The site on this archaeal MIP18 family-like domain-containing protein poses a problem of mixed chemistry. A helix rich in arginine lies beside strands and loops that combine acidic groups with small hydrophobic patches. A binder has to pair with charges of both signs while fitting nonpolar side chains between them.

Target sequence: MSEASSAIHRTVARTLRKRKDPHGKSITDPAVLKGVEIDDAGIVELWIRPSNPHCPCCLDDLIDLRGVLKKQRGILACHIEVVGIPQSDRWTAAVNE

The binder is an antibody Fv with a heavy chain (HC) and a light chain (LC), each numbered sequentially rather than by an antibody scheme.

Starting design: VH: QVQLVQSGAEVKKPGASVKVSCKASGYTFTDYYIHWVRQAPGQGLEWMGYINANSGGTSYHQNFKDRVTMTRDTSISTAYMELSRLRSDDTAVYYCARDLSADDGNLGMDIWGQGTTVTVSS VL: DIVMSQSPSSLSASVGDRVTITCKSSQSSRSSGNGVNLVAWYQQKPGKSPKLLIYWALIRASGVPDRFSGSGSGTDFTLTISSLQPEDFATYYCQQNLDGITFGQGTKLEIK

A model of the two together, with the target as the first chain:
């Protein structure tokens, strides 16, 4: 319960809460956000099912989301695991390169 | 060390008021909301309301809104909850708790005060 | 108010057991722009203040052991302890923040 750990949780929540994907779906929708792990060192992991698995804009949006999170104070690293779609491994590789 | 330290136990008569203080330390007080939650003996948790420590804006549960006032003093990093027209079923432990959110108080209460026992004698 | 109904009300289990506590809300959803499941889980030991375990139904709070996990959506939410430890003896509360804040009635977990 360091203040640094609380600040990381607050920053991640603030970033996700108001964010919508290119199709207007909240990134925090349970159909989209499947999991979150945040450790005390500032490693953030998200499990995300894109709302449209055939849309390059959804891939670009996840690349942007990871970039926004990586820039935040206290976040050491960010990984987005793409799940629940065909070719999710290729999406995951592209988002985290 | 992040903590919330509350004022000591109170014994009150029916019809009186009580004001509980909650002093924050180890973090920037105005970055977080403060909730007030009570727990009657042997019972569960009951949310009373919150205050935005930065703006002073409040939201009260309907059951308390006519009797509760939540305030804060940012110069001493302290939140206050005052409950008026006390009755015997107001006997409880009263907690303050910090919410992680600075925006709308909707994340979770990550730091809790030690609780203040208020006893209302009938 | 949204009512949060926890089950079971009490539970005895052995060290090492997998324990699941459920919470059902009286309303299935609200038309909100954020779509977030505003459910939190707390642990409270006798004579102590509550401790946050899980928020947004699924995010583990800082310092909480990874044997604790949350899941669910809509009206049905669960807290799971994957391998029960002696220090997990406590009462557990769910909390919703979809429309005001309400707590479940609590689940008392006793270790055999």
């Amino acid at each position: 319960m360091s203040e640094a750990s609380s600040a990381i949780h607050r920053t991640v929540a603030r970033t996700l809460r108001k964010r919508k994907d290119p199709h207007g779906k909240s990134i925090t929708d349970p159909a989209v956000l499947k999991g979150v792990e945040i450790d005390d060192a500032g490693i953030v992991e998200l499990w995300i099912r894109p709302s449209n698995p055939h849309c390059p804009c959804c891939l670009d949006d996840l690349i942007d989301l990871r970039g926004v999170l990586k820039k935040q104070r206290g976040i050491l690293a960010c990984h987005i695991e793409v799940v629940g779609i065909p070719q999710s491994d290729r999406w995951t590789a592209a988002v985290n390169e | 060390q992040v903590q919330l330290v509350q004022s000591g136990a109170e014994v009150k008569k029916p019809g009186a008021s009580v004001k509980v203080s909650c002093k924050a330390s180890g973090y920037t007080f105005t970055d977080y909301y403060i909730h007030w939650v009570r727990q009657a003996p042997g019972q569960g948790l009951e949310w009373m309301g919150y205050i935005n420590a930065n703006s002073g804006g409040t939201s009260y549960h309907q059951n308390f809104k006519d009797r509760v006032t939540m305030t804060r003093d940012t110069s001493i990093s302290t939140a206050y909850m005052e409950l008026s027209r006390l009755r015997s079923d107001d006997t409880a432990v009263y907690y303050c708790a910090r919410d992680l959110s600075a925006d709308d108080g909707n994340l979770g209460m990550d730091i809790w005060g030690q609780g203040t026992t208020v006893t209302v004698s009938s | 108010d949204i009512v949060m109904s926890q089950s079971p009300s009490s539970l005895s289990a052995s060290v090492g057991d997998r324990v699941t506590i459920t919470c059902k809300s009286s309303q299935s959803s609200r038309s909100s722009g954020n779509g977030v499941n505003l459910v939190a889980w707390y642990q409270q030991k006798p004579g102590k203040s509550p401790k946050l375990l899980i928020y947004w139904a699924l995010i583990r709070a800082s310092g909480v052991p990874d044997r604790f996990s949350g899941s669910g959506s809509g009206t049905d939410f669960t807290l799971t302890i994957s391998s029960l430890q002696p220090e997990d003896f406590a009462t557990y509360y769910c909390q919703q923040n979809l429309d005001g804040i309400t707590f479940g009635q609590g689940t008392k977990l006793e270790i055999k």

Nothing here is measured in a lab: the structures are predicted, and each outcome reflects how the prediction model rates the interface.

At the start, the HC faces the target's helix, with HC Arg98, Asp103 and Asp104 forming salt bridges to target Glu3, Arg14 and Arg17, respectively. LC CDR1 follows the loop around target Thr28, while LC CDR2 and the neighboring framework span the helix and the strand around target Val36.

The first trial changes LC Asn34 to Arg, LC Leu58 to Pro and LC Arg60 to Leu. Predicted binding is greatly reduced. In the starting design, the LC Asn34 backbone hydrogen-bonds to target Ser26 and Thr28, LC Leu58 rests against target Gly35 and Val36, and LC Arg60 pairs with target Glu37. Leucine cannot keep that salt bridge and proline may distort the loop, but the model cannot place the variant reliably, so its contacts are unknown.

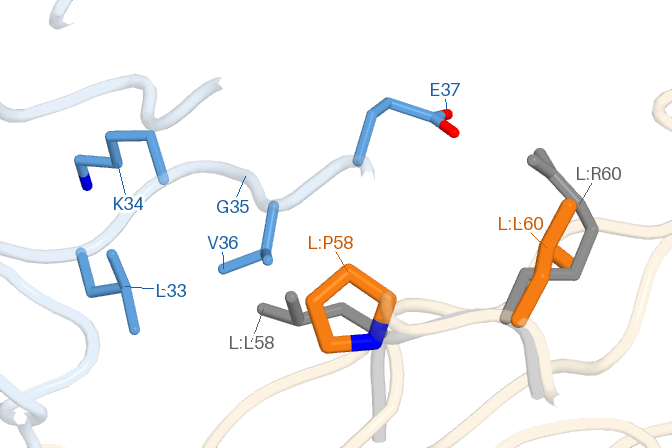
LC Leu58 to Pro and LC Arg60 to Leu, overlaid on the earlier pose near target Gly35, Val36 and Glu37, with old side chains gray, new ones orange and target residues blue. Only one of the repeated predictions is pictured each time, with dashes for its possible hydrogen bonds; a bond that most other predictions lack is treated as absent in the text.

The second trial changes HC Tyr27 to Phe and LC Tyr55 to Leu. It scores far below the starting design. HC Tyr27 lies against target Glu3, and LC Tyr55 both packs and hydrogen-bonds with target His9. No dependable pose emerges. Phenylalanine keeps a ring whereas leucine gives up both ring and hydroxyl, making the LC mutation the likelier cause, though neither is isolated.

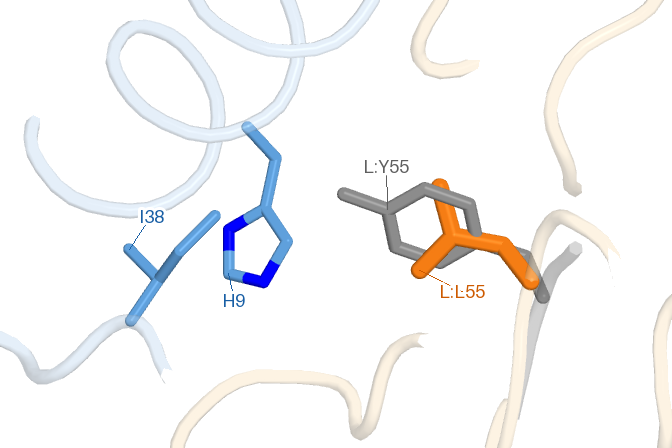
LC Tyr55 to Leu beside target His9 and Ile38.

The third trial changes LC Asn34 to Arg alone, and predicted affinity is lower. The original bonds to target Ser26 and Thr28 use the binder's backbone, so they could in principle survive, but the new arrangement is uncertain. A long cation may sit poorly near target Arg17 and Lys20. The drop is smaller than in the first trial, suggesting that the other mutations there added a cost.

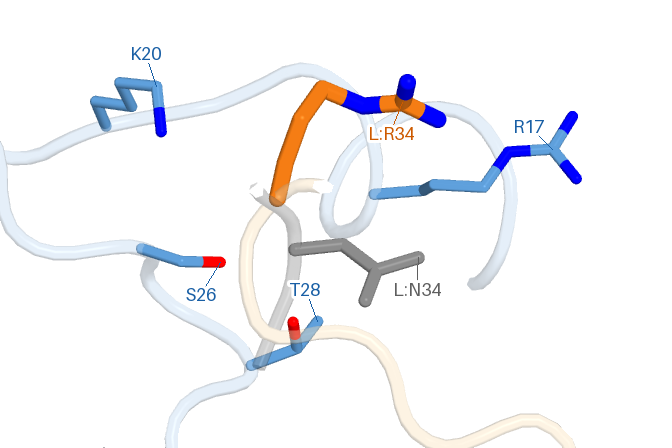
LC Asn34 to Arg among target Arg17, Lys20, Ser26 and Thr28.

The fourth trial changes LC Tyr55 to Trp. By the model, this variant is less likely to bind. Tryptophan remains aromatic, but it is wider and lacks the hydroxyl that tyrosine can offer target His9. With no trustworthy pose, the inference is only that a ring alone is not enough here.

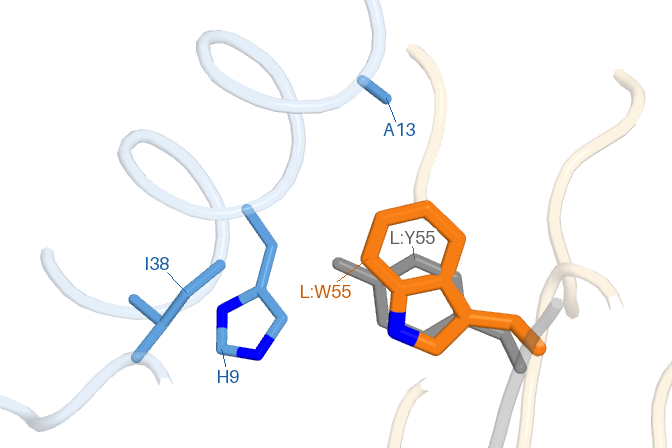
LC Tyr55 to Trp with target His9, Ala13 and Ile38.

The fifth trial changes HC Asn106 to Pro, which is computed to be favorable. The asparagine, in CDR3, has no consistent contact with the target, and the proline only grazes target Arg17. Nearby, however, HC Asp104 gains a backbone hydrogen bond to that same arginine. Proline restricts backbone motion and may hold the loop in a shape that helps its neighbor. This variant becomes the best design so far.

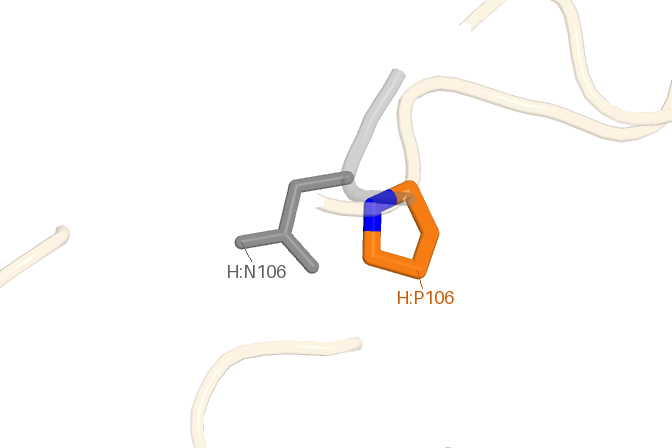
HC Asn106 to Pro, with no target residue near enough to be drawn.

The sixth trial changes HC Leu100 to Ile, LC Val36 to Pro and LC Tyr55 to Ile. It scores far below the best design so far. All the original residues provide packing: HC Leu100 against target Ser6 and His9, LC Val36 against target Thr28, and LC Tyr55 against target His9, where it also hydrogen-bonds. The variant has no settled pose. Reshaping the histidine's partners on both chains could be costly, but the effects cannot be separated.

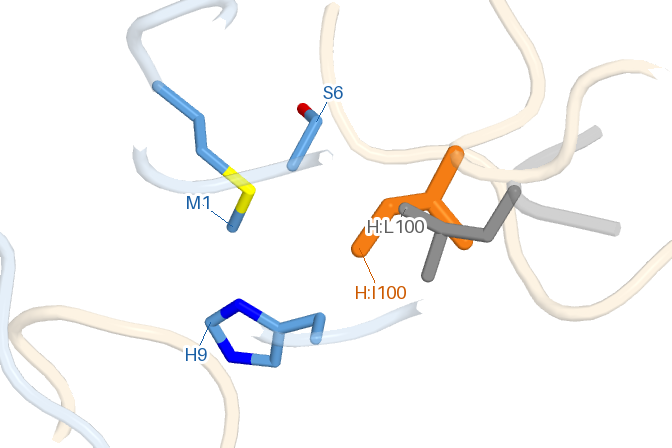
HC Leu100 to Ile near target Met1, Ser6 and His9.

The seventh trial changes LC Gly35 to Arg, LC Asn37 to Met and LC Leu58 to Tyr. Predicted affinity is much lower. Beforehand, LC Gly35 skims target Thr28, Asp29 and Pro30, LC Asn37 lightly meets that proline, and LC Leu58 leans on target Val36. Replacing glycine so close to the target's loop may cause crowding or bend the backbone, although without a reliable structure no single mutation can be blamed.

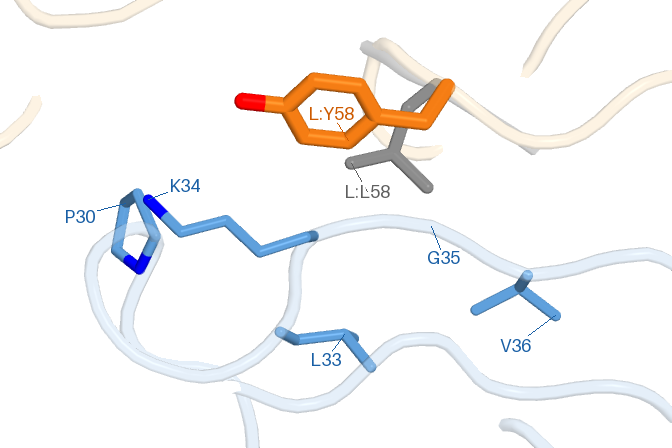
LC Leu58 to Tyr, overlaid on the earlier pose near target Pro30, Leu33, Gly35 and Val36.

The eighth trial changes LC Ile59 to Leu. Predicted binding is sharply reduced. Isoleucine packs against target Val36, and with leucine the model finds no convincing placement. The two have the same size and similar hydrophobicity but branch at different carbons, so shape probably matters here. A mutation that looks conservative can still have a large effect.

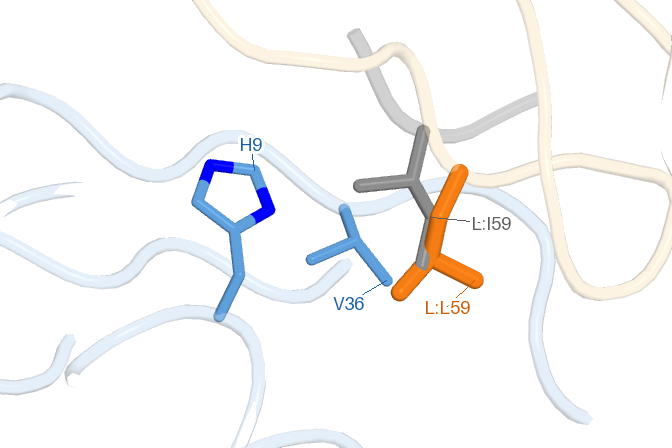
LC Ile59 to Leu beside target His9 and Val36.

The ninth trial, LC Val36 to Lys, is computed to be strongly unfavorable. Valine gives target Thr28 a compact nonpolar surface to rest on. Where lysine would lie is unresolved, but it plausibly trades that snug contact for a flexible chain whose charge is costly to shield from water.

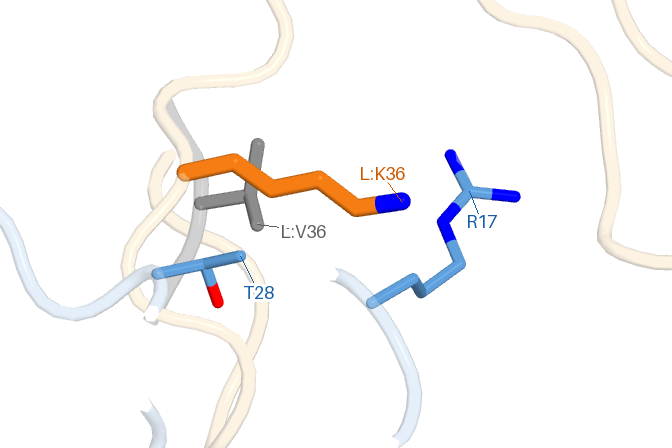
LC Val36 to Lys, overlaid on the earlier pose near target Arg17 and Thr28.

The tenth trial changes HC Asp103 to Glu, LC Tyr55 to Thr and LC Arg60 to Glu. The variant is far less likely to bind, by the model. The HC mutation lengthens the acid paired with target Arg14, threonine removes the ring at target His9, and LC Glu60 turns the partner of target Glu37 into a like charge. Repulsion and lost packing are reasonable suspects, though the pose is too uncertain to confirm either.

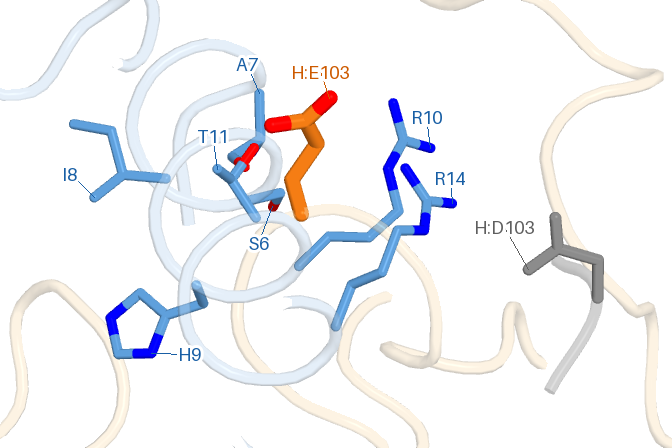
HC Asp103 to Glu, overlaid on the earlier pose along the target helix bearing Arg10 and Arg14.

The eleventh trial changes LC Gly35 to Met and LC Ile59 to Val, and predicted affinity is much lower. Methionine adds bulk where glycine brushes target Thr28, Asp29 and Pro30, while valine shortens the side chain that reaches target Val36. The model offers no firm arrangement, and either crowding or a packing gap could be responsible.

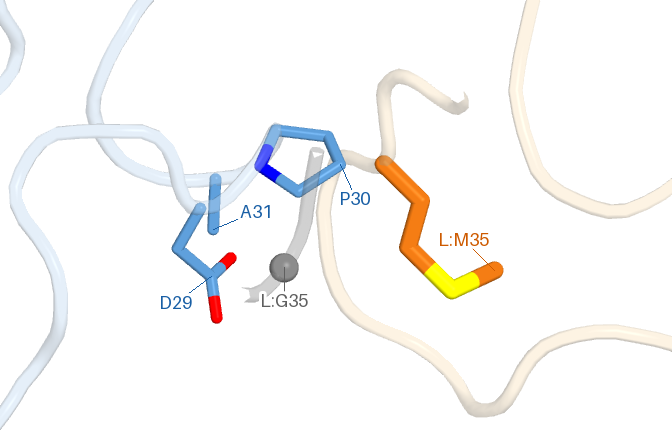
LC Gly35 to Met, overlaid on the earlier pose near target Asp29, Pro30 and Ala31.

The twelfth trial changes LC Asn34 to Gly. It scores below the best design so far. The backbone hydrogen bond to target Thr28 gives way to a faint contact with target Ser26, and HC Asp103 loses its salt bridge to target Arg14. Glycine may loosen the loop, which would explain how a backbone contact can depend on a side chain.

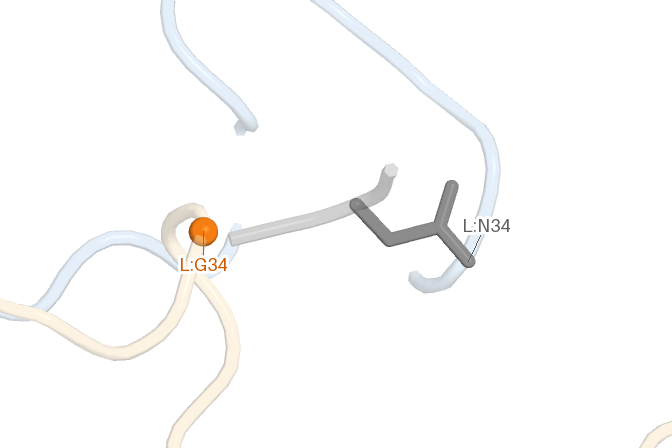
LC Asn34 to Gly, with the earlier binder overlaid on the new pose and no target residue near enough to be drawn.

The thirteenth trial changes LC Ser29 to Leu, LC Leu58 to Phe and LC Ala61 to Leu. Predicted binding is greatly improved. LC Phe58 lies against target Leu33 and Gly35, where the leucine had met target Val36. LC Leu61 packs against target Met1, which alanine scarcely reached. LC position 29 makes no lasting contact in either form.

Hydrogen bonds shift too. LC Asn34 gains a backbone-to-backbone bond with target Asp29, and LC Ser62 leaves target Ser5 to bond with target His9. The bonds from HC Tyr32 to target Arg10 and from HC Arg98 to target Ser6 disappear. Fuller nonpolar packing and the new bonds plausibly outweigh these losses, but credit belongs to the set, and all three mutations are carried forward.

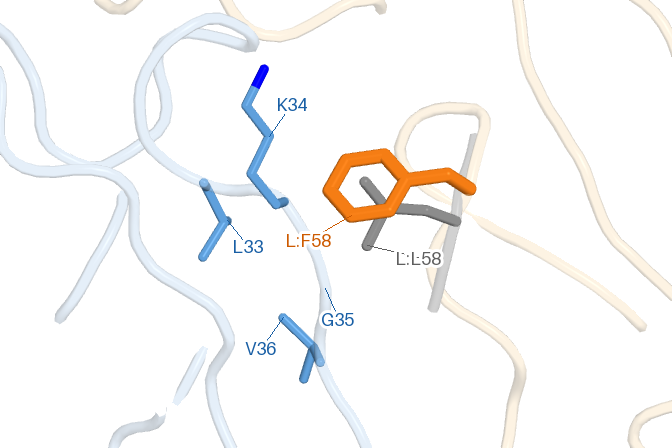
LC Leu58 to Phe alongside target Leu33, Lys34, Gly35 and Val36.

The fourteenth trial changes HC Asp31 to Trp and LC Gly33 to Asp. Predicted affinity is higher. HC Asp31 had a salt bridge and a backbone hydrogen bond with target Arg10, and tryptophan replaces these with packing, perhaps because its broad ring suits arginine's flat cation. LC Asp33 only grazes target Lys20 and Ser26, to which the glycine backbone had hydrogen-bonded. With polar contacts lost at both positions, the contacts do not fully explain the gain. Both mutations join the best design so far.

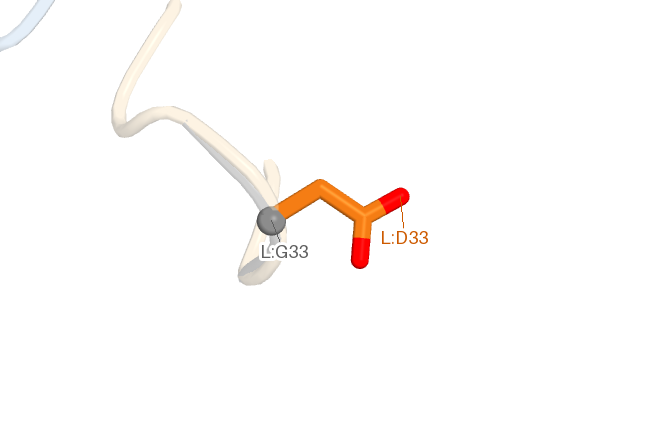
LC Gly33 to Asp, with no target residue near enough to be drawn.

The fifteenth trial changes HC Tyr32 to Trp, HC Asp104 to Trp and LC Arg60 to Leu. The combination is computed to be highly unfavorable. HC Trp32 packs against target Arg10 in place of tyrosine's hydrogen bond to target Glu3. HC Trp104 covers target Ala13, Arg14 and Arg17 but gives up the salt bridge and backbone bond to the last of these, and HC Leu107 loses its contact with target Ala13. LC Leu60 forfeits the salt bridge to target Glu37 and merely brushes target His9. Added bulk apparently cannot repay this much lost polar pairing.

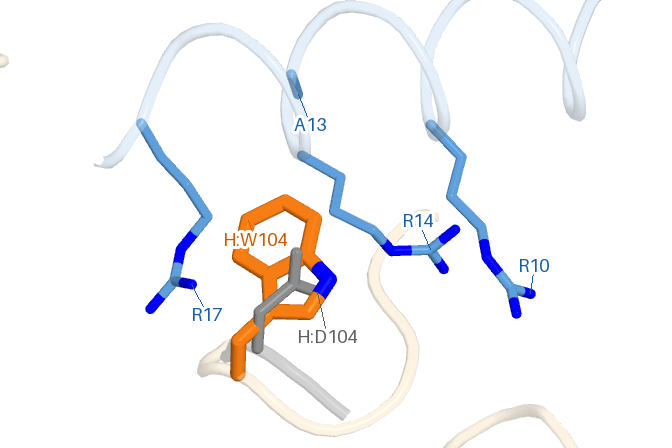
HC Asp104 to Trp near target Arg10, Ala13, Arg14 and Arg17.

The sixteenth trial changes HC Arg98 to Ser, HC Pro106 to Thr and LC Gly35 to Leu. It scores far below the best design so far. Serine cannot form the salt bridge to target Glu3, threonine removes the helpful proline near target Arg17, and leucine adds bulk beside target Thr28, Asp29 and Pro30. Any of these could contribute, and the model gives no clear pose.

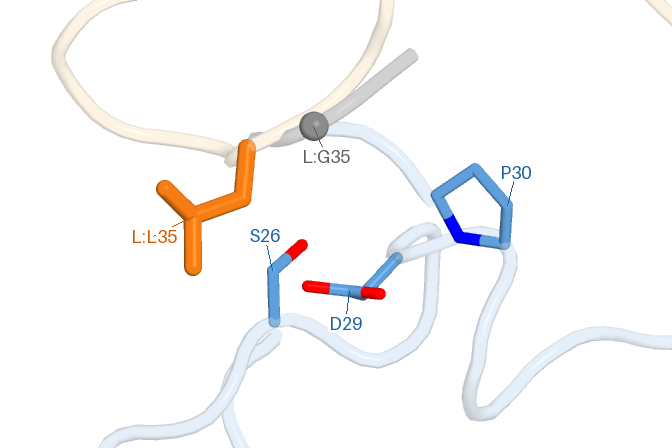
LC Gly35 to Leu near target Ser26, Asp29 and Pro30.

The best design overall comes from the fourteenth trial. It carries HC Asp31 to Trp, HC Asn106 to Pro, LC Ser29 to Leu, LC Gly33 to Asp, LC Leu58 to Phe and LC Ala61 to Leu. Its interface is modelled with confidence, and its predicted affinity is far higher than that of the start.

Final design: VH: QVQLVQSGAEVKKPGASVKVSCKASGYTFTWYYIHWVRQAPGQGLEWMGYINANSGGTSYHQNFKDRVTMTRDTSISTAYMELSRLRSDDTAVYYCARDLSADDGPLGMDIWGQGTTVTVSS VL: DIVMSQSPSSLSASVGDRVTITCKSSQSLRSSDNGVNLVAWYQQKPGKSPKLLIYWAFIRLSGVPDRFSGSGSGTDFTLTISSLQPEDFATYYCQQNLDGITFGQGTKLEIK

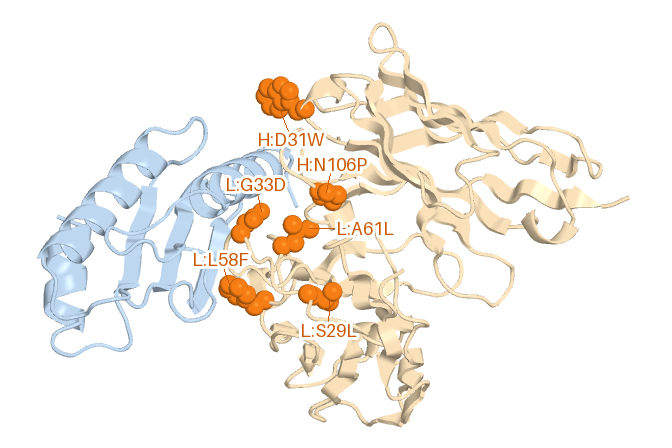
The whole final complex, with the target pale blue, the binder pale orange and side chains that differ from the start as orange spheres.

Against this target, the predictions favor a binder that keeps complementary charges: HC Arg98 for target Glu3, HC Asp104 for target Arg17 and LC Arg60 for target Glu37. Between them, they favor specific shapes, namely LC Tyr55 at target His9, LC Ile59 at target Val36 and LC Val36 at target Thr28, with LC Asn34 bonding along the target's loop. HC Leu100, HC Leu107 and LC Trp56 supply further packing on the helix.

Predicted gains come with proline at HC 106 and, as parts of combined mutations, with larger nonpolar side chains at HC 31, LC 58 and LC 61. The predictions disfavor replacing LC Asn34 or LC Tyr55, changing the branching of LC Ile59, or putting lysine at LC 36. They also disfavor every combination that enlarges LC Gly35 or removes one of those three charged partners, although none of these changes is tested alone.